# Editing a minibinder against a Synechocystis DUF3750 protein

The target was a DUF3750 domain-containing protein from Synechocystis.

Target sequence: MAMEVQLRWAKIPFVGRWAVHYWYVIGDRHGQTLANVQRWEVWQRRELKPQSWGHLHRNLLAPQAGVGNGPSFLAQQWSGSLGDRLGEIILHSPHTYPHCYSYRYWPGPNSNTYAQWVLEQAAIDFDLGWRGVGRGYGKLIFPRFSHGHRQLER

Starting binder sequence: EEEEFDFDEKQEKEAMEYFQKVMEIIQNGGNEEAFRKLLESASPKTRPFVTKMYRHMKQMFEEQEQ

A model of the two together, with the target as the first chain:
């Protein structure tokens, strides 16, 4: 099955010049149509309907709904093998994403931590930009080459 | 941008840094004394913005807690 994955974003009201919210929209591509459309995101509130794993939500809001009645935008979209790989990562993320059950706006983990994590699992080099607060959280808690291989003073 | 404040590049960077500090205060329970001290360190032009941002973001954070 061929999947399309969209990365979408919106400004957070009042502070949007410094902070945005990223989320994914996925669907099954059948020619020129997209079926079984789902929205996937991390949000501060937990265990919301219709389906959640802590802070990770499926279909919390309409696929293109922004933040606080603001507009939403398409950042990038992937189809073909990349779309299929991203879609599978997102669909399995309730069981693989390490931060479903913790949330902090700063330094993370937050919505942009999840968005960046998905890209990293797919080995995609896409720049969320500096307004993607929390995108670097994984590197903050697991610094490269920090696990006992460097000389560390105690 | 739909912000009320007209900032130059230096003031924009200052406002961004205060946004990060405000969010740290809010996510740690919104300590009003910590906010007051933070506000005293901000420039006179930045203080009204920091105050408005704190109130707005605190309200948003509390609504998300519900």
């Amino acid at each position: 099955m061929a999947m399309e994955v969209q990365l979408r974003w919106a400004k957070i009201p009042f502070v949007g010049r410094w902070a945005v919210h990223y989320w994914y929209v996925i669907g099954d591509r059948h020619g020129q149509t997209l079926a079984n459309v789902q929205r996937w995101e991390v949000w501060q509130r937990r265990e919301l309907k219709p389906q959640s794993w802590g802070h990770l939500h499926r279909n919390l809001l309409a696929p293109q709904a922004g933040v606080g009645n603001g507009p939403s935008f398409l950042a990038q979209q992937w189809s073909g093998s990349l779309g299929d790989r991203l879609g599978e990562i997102i669909l399995h993320s309730p069981h693989t994403y390490p931060h479903c059950y913790s949330y902090r706006y700063w330094p993370g983990p937050n919505s942009n931590t999840y968005a960046q994590w998905v890209l990293e699992q797919a080995a995609i080099d896409f720049d969320l930009g500096w307004r993607g607060v929390g995108r670097g959280y994984g590197k903050l808690i697991f610094p490269r080459f920090s696990h006992g291989h460097r000389q560390l003073e105690r | 941008e739909e912000e009320e404040f007209d900032f130059d590049e230096k003031q924009e960077k200052e406002a961004m840094e205060y946004f990060q500090k405000v969010m740290e205060i809010i996510q740690n329970g919104g300590n009003e004394e910590a906010f007051r001290k933070l506000l005293e360190s901000a420039s006179p032009k930045t203080r009204p913005f920091v105050t408005k941002m704190y109130r707005h973001m605190k309200q948003m954070f509390e609504e998300q807690e519900q």

All structures and effects reported here came from computer prediction, not from measurement.

## The binder's helices and termini

Trial 1 made E12S+M23L+Q27L in the binder's first helix. The parent sequence, meaning the best design so far, was the starting binder, which had no reliable pose and hence no assignable contacts. In the model, the edits appeared to leave it worse at binding the target. The variant could not be placed confidently either, so there was no structural explanation.

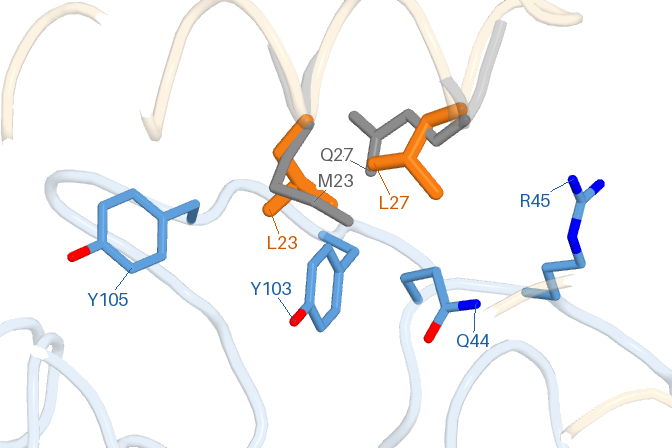
Q27L and M23L near target Gln44, Arg45, Tyr103 and Tyr105, with the old binder laid onto the new pose; in the close-ups, old side chains are gray, new ones orange and target residues blue. In every panel, a dashed line is a polar contact in that particular model; the discussion ignores those that don't recur across predictions.

Trial 2, E1S+E65N, removed an acidic side chain from each end of the same unplaced binder. The variant was predicted to bind about as strongly, and it was not kept. Ser1 found no lasting partner and Asn65 only brushed target Gln44 and Arg45, suggesting that both were peripheral.

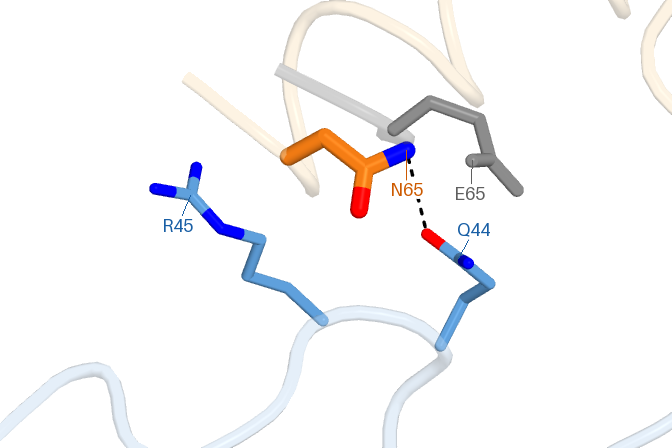
E65N beside target Gln44 and Arg45.

Trial 3 combined E3W in the N-terminal loop with Q20D in the first helix, again with no known contacts for the old residues. Against the target, this form was predicted to perform worse than the parent sequence. Its pose remained uncertain, leaving the cause open.

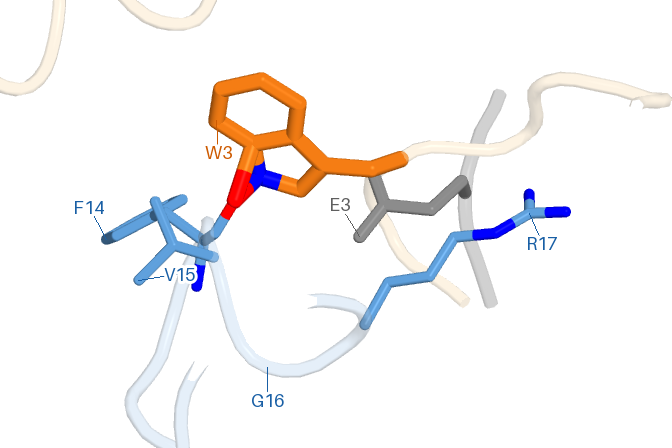
E3W near target Phe14, Val15, Gly16 and Arg17.

Trial 4, F19L+F61H, replaced phenylalanines in the first and third helices, neither with an established partner. In the model, the pair appeared to improve binding, and both edits were carried forward. Leu19 packed against target Val15 and Trp18, while His61 lay against target Tyr105 and hydrogen-bonded to it. A smaller hydrophobic side chain may have fitted better at 19, and histidine offered a ring with polar atoms at 61, but their contributions could not be separated.

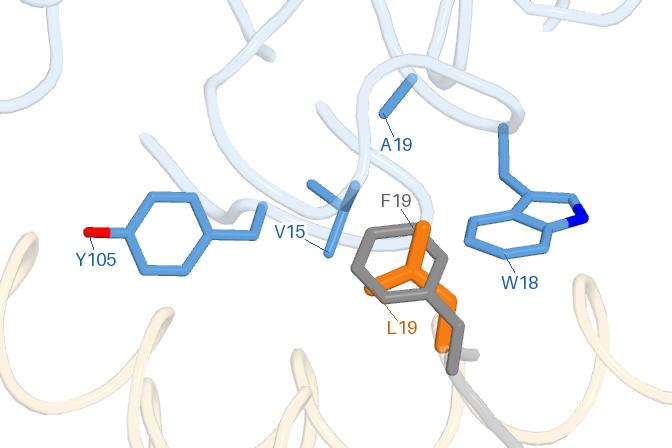
F19L with target Val15, Trp18, Ala19 and Tyr105.

## The first helix along target Trp18 and Trp106

Trial 5 was Q27M. Binder Gln27 had packed against target Arg104 and Tyr105 and hydrogen-bonded to the backbone of Tyr105 and Trp106. The variant was predicted to bind far less strongly, and the model could no longer place it reliably. Methionine has similar reach but lacks glutamine's amide, so those backbone hydrogen bonds likely helped fix the helix in position.

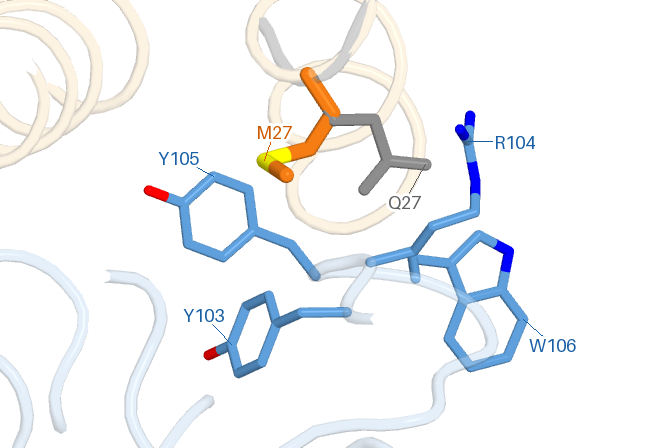
Q27M near target Tyr103, Arg104, Tyr105 and Trp106, with the variant laid onto the earlier design's pose.

Trial 6, A15V, enlarged a binder alanine that rested on target Trp18. The computed performance was on a par with the parent sequence, which stayed unchanged. Val15 rested on the same ring, and binder Glu12 now packed there too. The extra methyl groups were apparently accommodated without adding much.

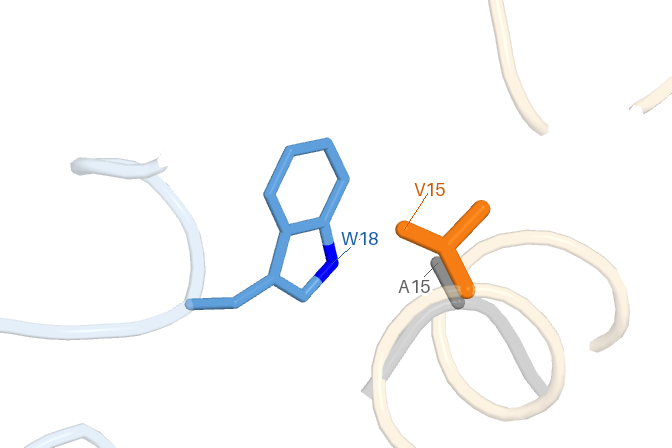
A15V against target Trp18.

Trial 7 made Q20L, where the binder's glutamine had packed on target Trp106. In the model, this appeared to make a better binder, and it became the parent sequence. Leu20 kept the same partner, and a nonpolar side chain plausibly suited the indole better than an amide with no hydrogen bond to the target. Elsewhere, binder Glu2 traded its packing on target Phe14 for a backbone hydrogen bond to Arg17.

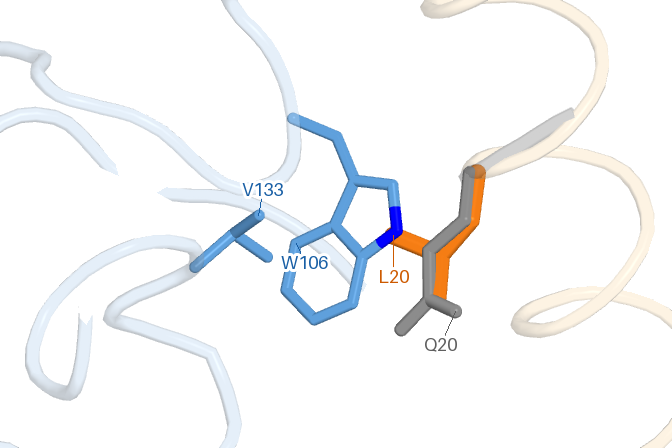
Q20L with target Trp106 and Val133.

Trial 8, M23V, shortened a binder methionine that spanned target Tyr105 and Trp106. The variant was predicted to bind less strongly. Val23 still met Tyr105 but lost Trp106, and the bond from binder Glu2 to target Arg17 disappeared. Valine was likely too short to cover both rings.

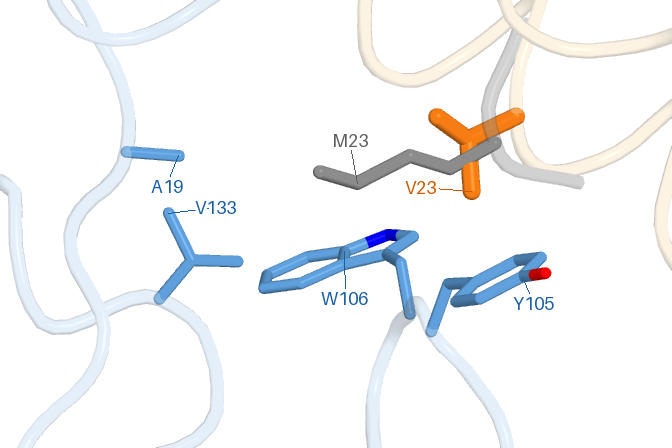
M23V among target Ala19, Tyr105, Trp106 and Val133.

## The target loops around Trp18 and Trp43

Trial 9 was E12Q+M53L. Binder Glu12 had formed a salt bridge with target Arg17 and a hydrogen bond with Trp18, while Met53 grazed target Phe14, Val15 and Trp18. This form was predicted to match the parent sequence and was set aside. Gln12 gave up the salt bridge but hydrogen-bonded to Trp18, including through the backbone. Leu53 only skimmed target Val15, and binder Glu2 lost its bond to Arg17. The charge at 12 seemed dispensable.

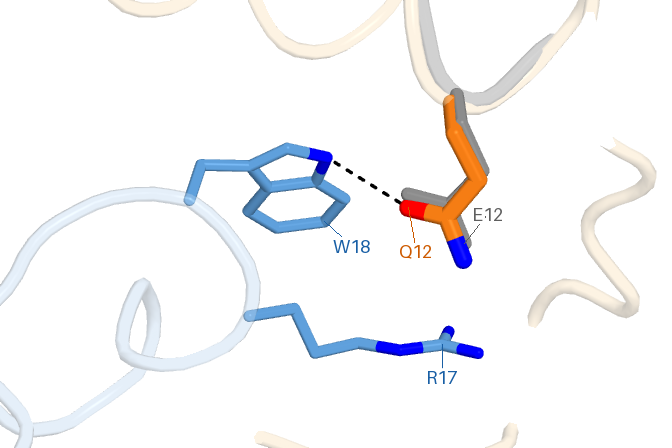
E12Q beside target Arg17 and Trp18.

Trial 10, E12M+Q64N, changed the same salt-bridging glutamate along with binder Gln64, which had packed on target Trp43 and Arg45. In the model, the edits appeared to leave the binder far better at binding, and both were retained. Met12 lay against target Arg17 and Trp18, with a backbone hydrogen bond to the latter. Asn64 hydrogen-bonded to target Trp43 and packed against Trp43, Gln44 and Arg45, while binder Met53 gained packing on target Phe14. Covering the indole and the arginine's aliphatic stem may have been worth more than an exposed salt bridge, although the new bond at 64 could also have contributed.

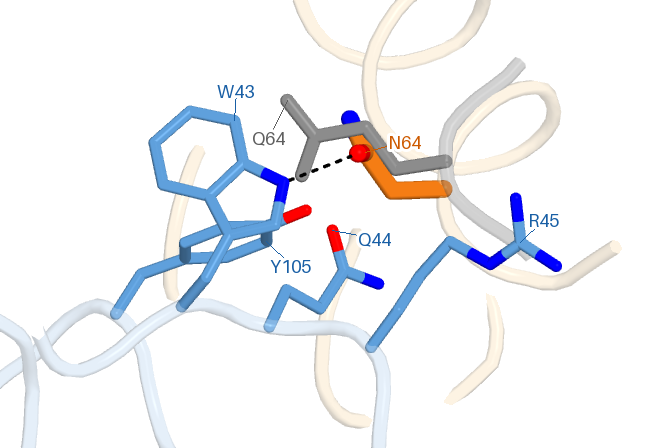
Q64N with target Trp43, Gln44, Arg45 and Tyr105.

Trial 11 made A15V+E24V+M60F. In the binder, Ala15 had touched target Trp18, Glu24 had no consistent partner, and Met60 had packed on target Ile12. The variant was predicted to bind more strongly, and all three edits passed into the parent sequence. Val15 stayed on Trp18, Val24 reached target Trp106, and Phe60 settled against target Trp43 and Val67. Since A15V alone had made little difference earlier, the new hydrophobic packing at 24, 60 or both was the likelier cause.

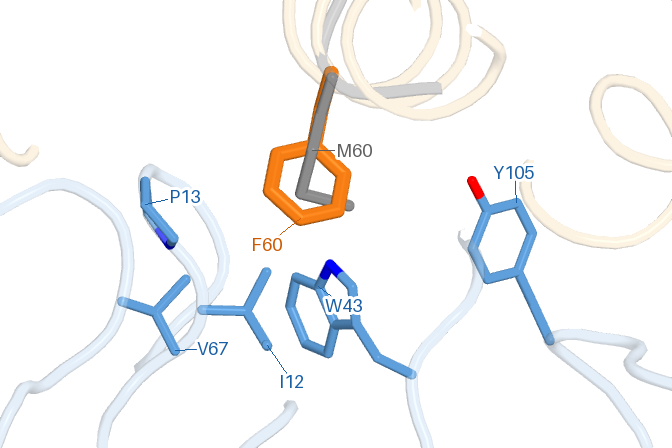
M60F among target Ile12, Pro13, Trp43, Val67 and Tyr105.

Trial 12 was M16Y+N64Q. Binder Met16 had packed on target Trp18 and Trp130, and Asn64 had hydrogen-bonded to target Trp43 while lying against Gln44 and Arg45. The predicted performance was level with the parent sequence, so neither edit was kept. Tyr16 held both tryptophans, reached target Val133 and hydrogen-bonded to the Trp130 backbone. Gln64 preserved the Trp43 bond and added a backbone bond to Arg45. Binder Leu20 also gained target Val133, but Gln27 lost its packing on target Tyr105, which may have offset the additions.

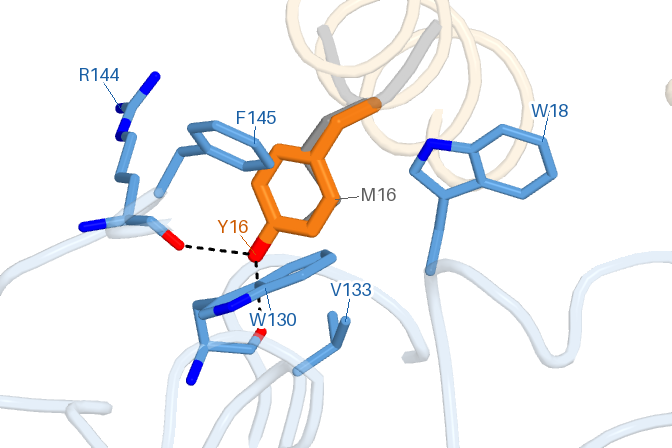
M16Y near target Trp18, Trp130, Val133, Arg144 and Phe145, with the old binder laid onto the new pose.

## Around target Phe14, Arg45 and Arg104

Trial 13 made E3I+M53Y+H56F. Binder Glu3 had no stable contact, Met53 had packed on target Phe14 and Val15, and His56 on Phe14. In the model, the edits appeared to leave the binder much worse at binding. Ile3 remained unengaged, Tyr53 kept both partners, and Phe56 made only glancing contact with Phe14. Binder Met57 shifted from target Val15 to Tyr105, Phe60 lost target Trp43, and Met23 lost target Val133. Extra bulk beside Phe14 may have displaced the third helix, though no single edit could be blamed.

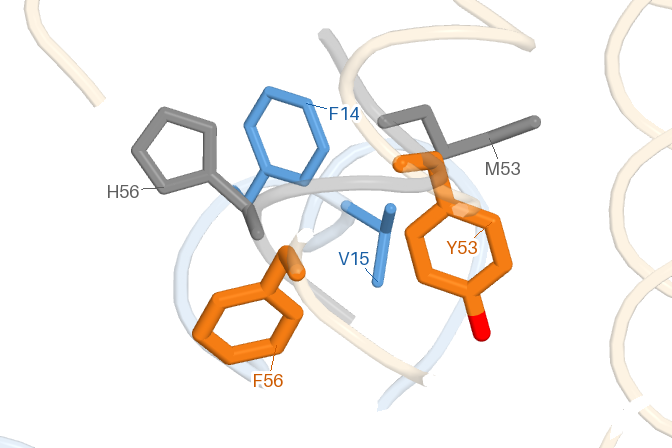
M53Y and H56F against target Phe14 and Val15.

Trial 14 was N28D+N64Q. Binder Asn28 had just grazed target Arg104, while Asn64 had its hydrogen bond to target Trp43 and its packing on Gln44 and Arg45. The variant was expected to bind about as strongly as the parent sequence and was not adopted. Asp28 formed a salt bridge with Arg104. Gln64 still bonded to Trp43 but packed only there, and binder Gln66 lost a backbone hydrogen bond to target Arg45. These changes were either minor or cancelled out.

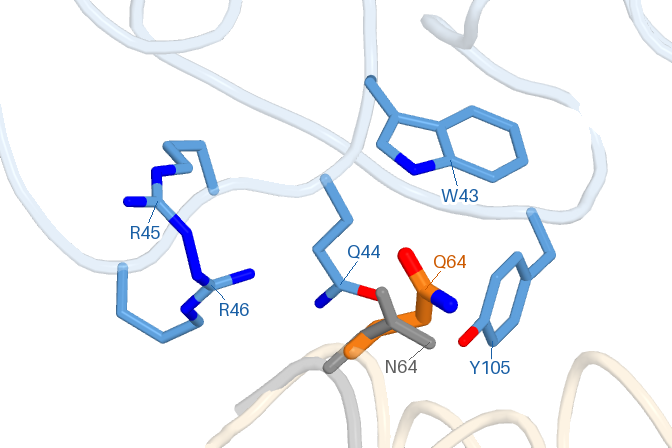
N64Q with target Trp43, Gln44, Arg45, Arg46 and Tyr105.

Trial 15 tested N28D alone, at the binder asparagine that lightly touched target Arg104. This form was also computed to perform on a par with the parent sequence, which stood. The salt bridge reappeared, and binder Glu2 gained a backbone bond to target Arg17. An ion pair at the rim may barely repay the cost of shedding water. The result also implied that N64Q had been roughly neutral in the preceding trial.

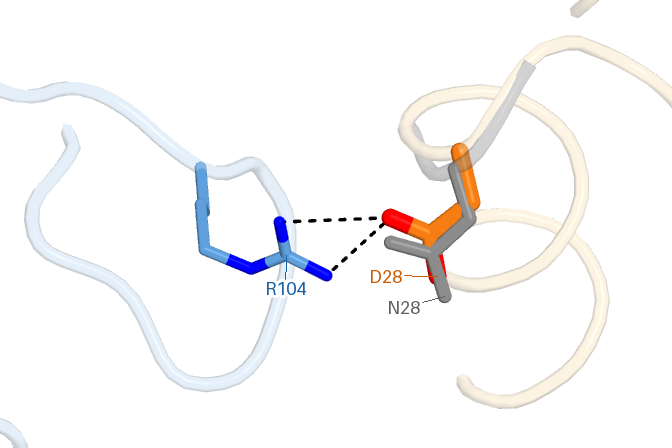
N28D beside target Arg104.

Trial 16 made T46V+N64Q+E65N in the third helix. Binder Thr46 had no regular partner, Asn64 engaged target Trp43, Gln44 and Arg45, and Glu65 skimmed the last two. In the model, binding appeared no better or worse, and the edits were dropped. Val46 stayed off the target, Gln64 reproduced the asparagine's contacts, and Asn65 brushed only Gln44. Binder Gln66 again lost its bond to Arg45. Either amide seemed to serve at 64, which pointed to Met12 as the likelier source of the gain in trial 10.

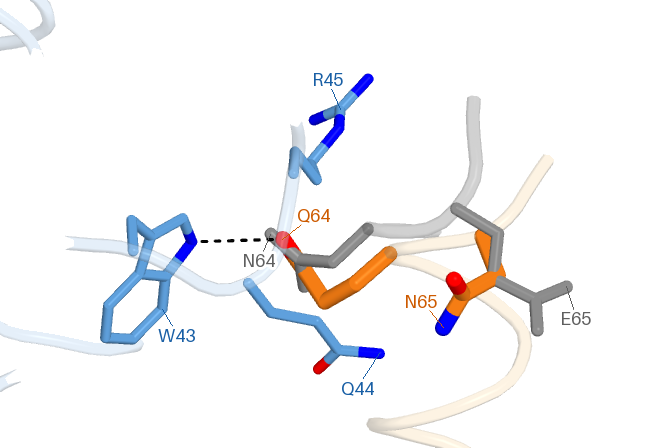
N64Q and E65N near target Trp43, Gln44 and Arg45.

## The cluster on target Trp18

Trial 17 was M12P+L19V. Binder Met12 had packed on target Arg17 and Trp18, with a backbone hydrogen bond to Trp18, and Leu19 had packed on target Val15 and Trp18. The variant was predicted to bind much less strongly. Pro12 made no persistent contact, and Val19 retained only Trp18. Binder Phe7, Phe49 and Gln66 also lost their hold on target Trp18, Phe14 and Arg45, respectively. Proline lacks methionine's reach and can distort a helix, which may explain the widespread losses, though the shorter side chain at 19 could have shared responsibility.

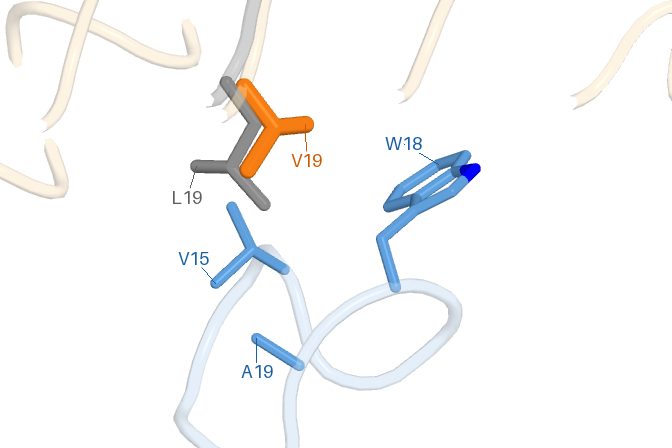
L19V with target Val15, Trp18 and Ala19.

Trial 18, M16Y+L19V, altered the binder methionine lying on target Trp18 and Trp130 and the leucine lying on target Val15 and Trp18. Its predicted performance matched the parent sequence, and it was not retained. Val19 again lost target Val15. Tyr16 kept both tryptophans, extended to target Val133 and Phe145 and bonded to the Trp130 backbone, while binder Leu20 picked up Val133. Proline thus looked the likelier culprit in trial 17, although tyrosine might have masked a cost of valine here.

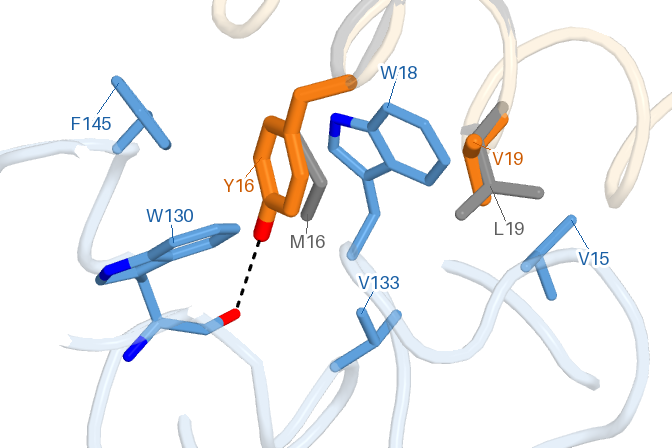
M16Y and L19V among target Val15, Trp18, Trp130, Val133 and Phe145, with the old binder laid onto the new pose.

## The interface as a whole

The best design came from trial 11 and carried E12M+A15V+F19L+Q20L+E24V+M60F+F61H+Q64N. It had a confidently modelled interface and was predicted to bind far better than the starting binder.

Final binder sequence: EEEEFDFDEKQMKEVMEYLLKVMVIIQNGGNEEAFRKLLESASPKTRPFVTKMYRHMKQFHEENEQ

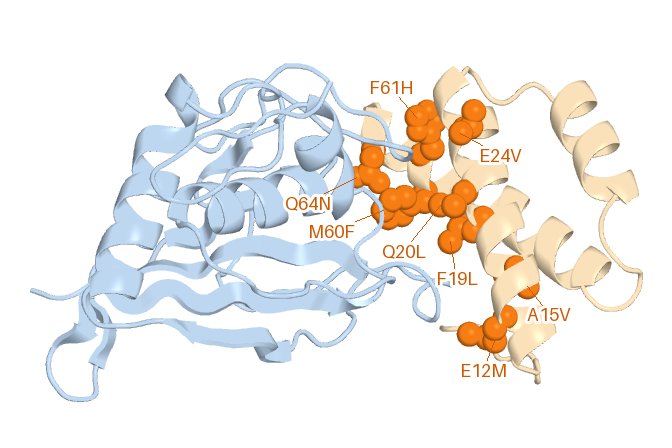
The final complex, with the target pale blue, the binder pale orange and side chains that differ from the start as orange spheres.

The predictions favored a binder that covered the target's aromatic loop residues with hydrophobic side chains. Binder Phe7, Met12, Val15, Met16 and Leu19 gathered on target Trp18, with alanine also tolerated at 15 and tyrosine at 16. Binder Leu20, Met23 and Val24 covered target Trp106, with leucine preferred to glutamine at 20 and a long side chain at 23. On the third helix, Phe49, Lys52, Met53, His56 and Met57 lined target Phe14 and Val15, and Phe60 met target Trp43 and Val67.

Among polar residues, the clearest modelled need was for binder Gln27, whose amide engaged the backbone of target Tyr105 and Trp106. Binder His61 bonded to target Gln44 and Tyr105, and either asparagine or glutamine at 64 could bond to target Trp43. Salt bridges to target Arg17 and Arg104 offered little predicted benefit. The predictions argued against removing the amide at 27 or shortening 23 and, less directly because edits were combined, against proline at 12 or larger aromatics together at 53 and 56.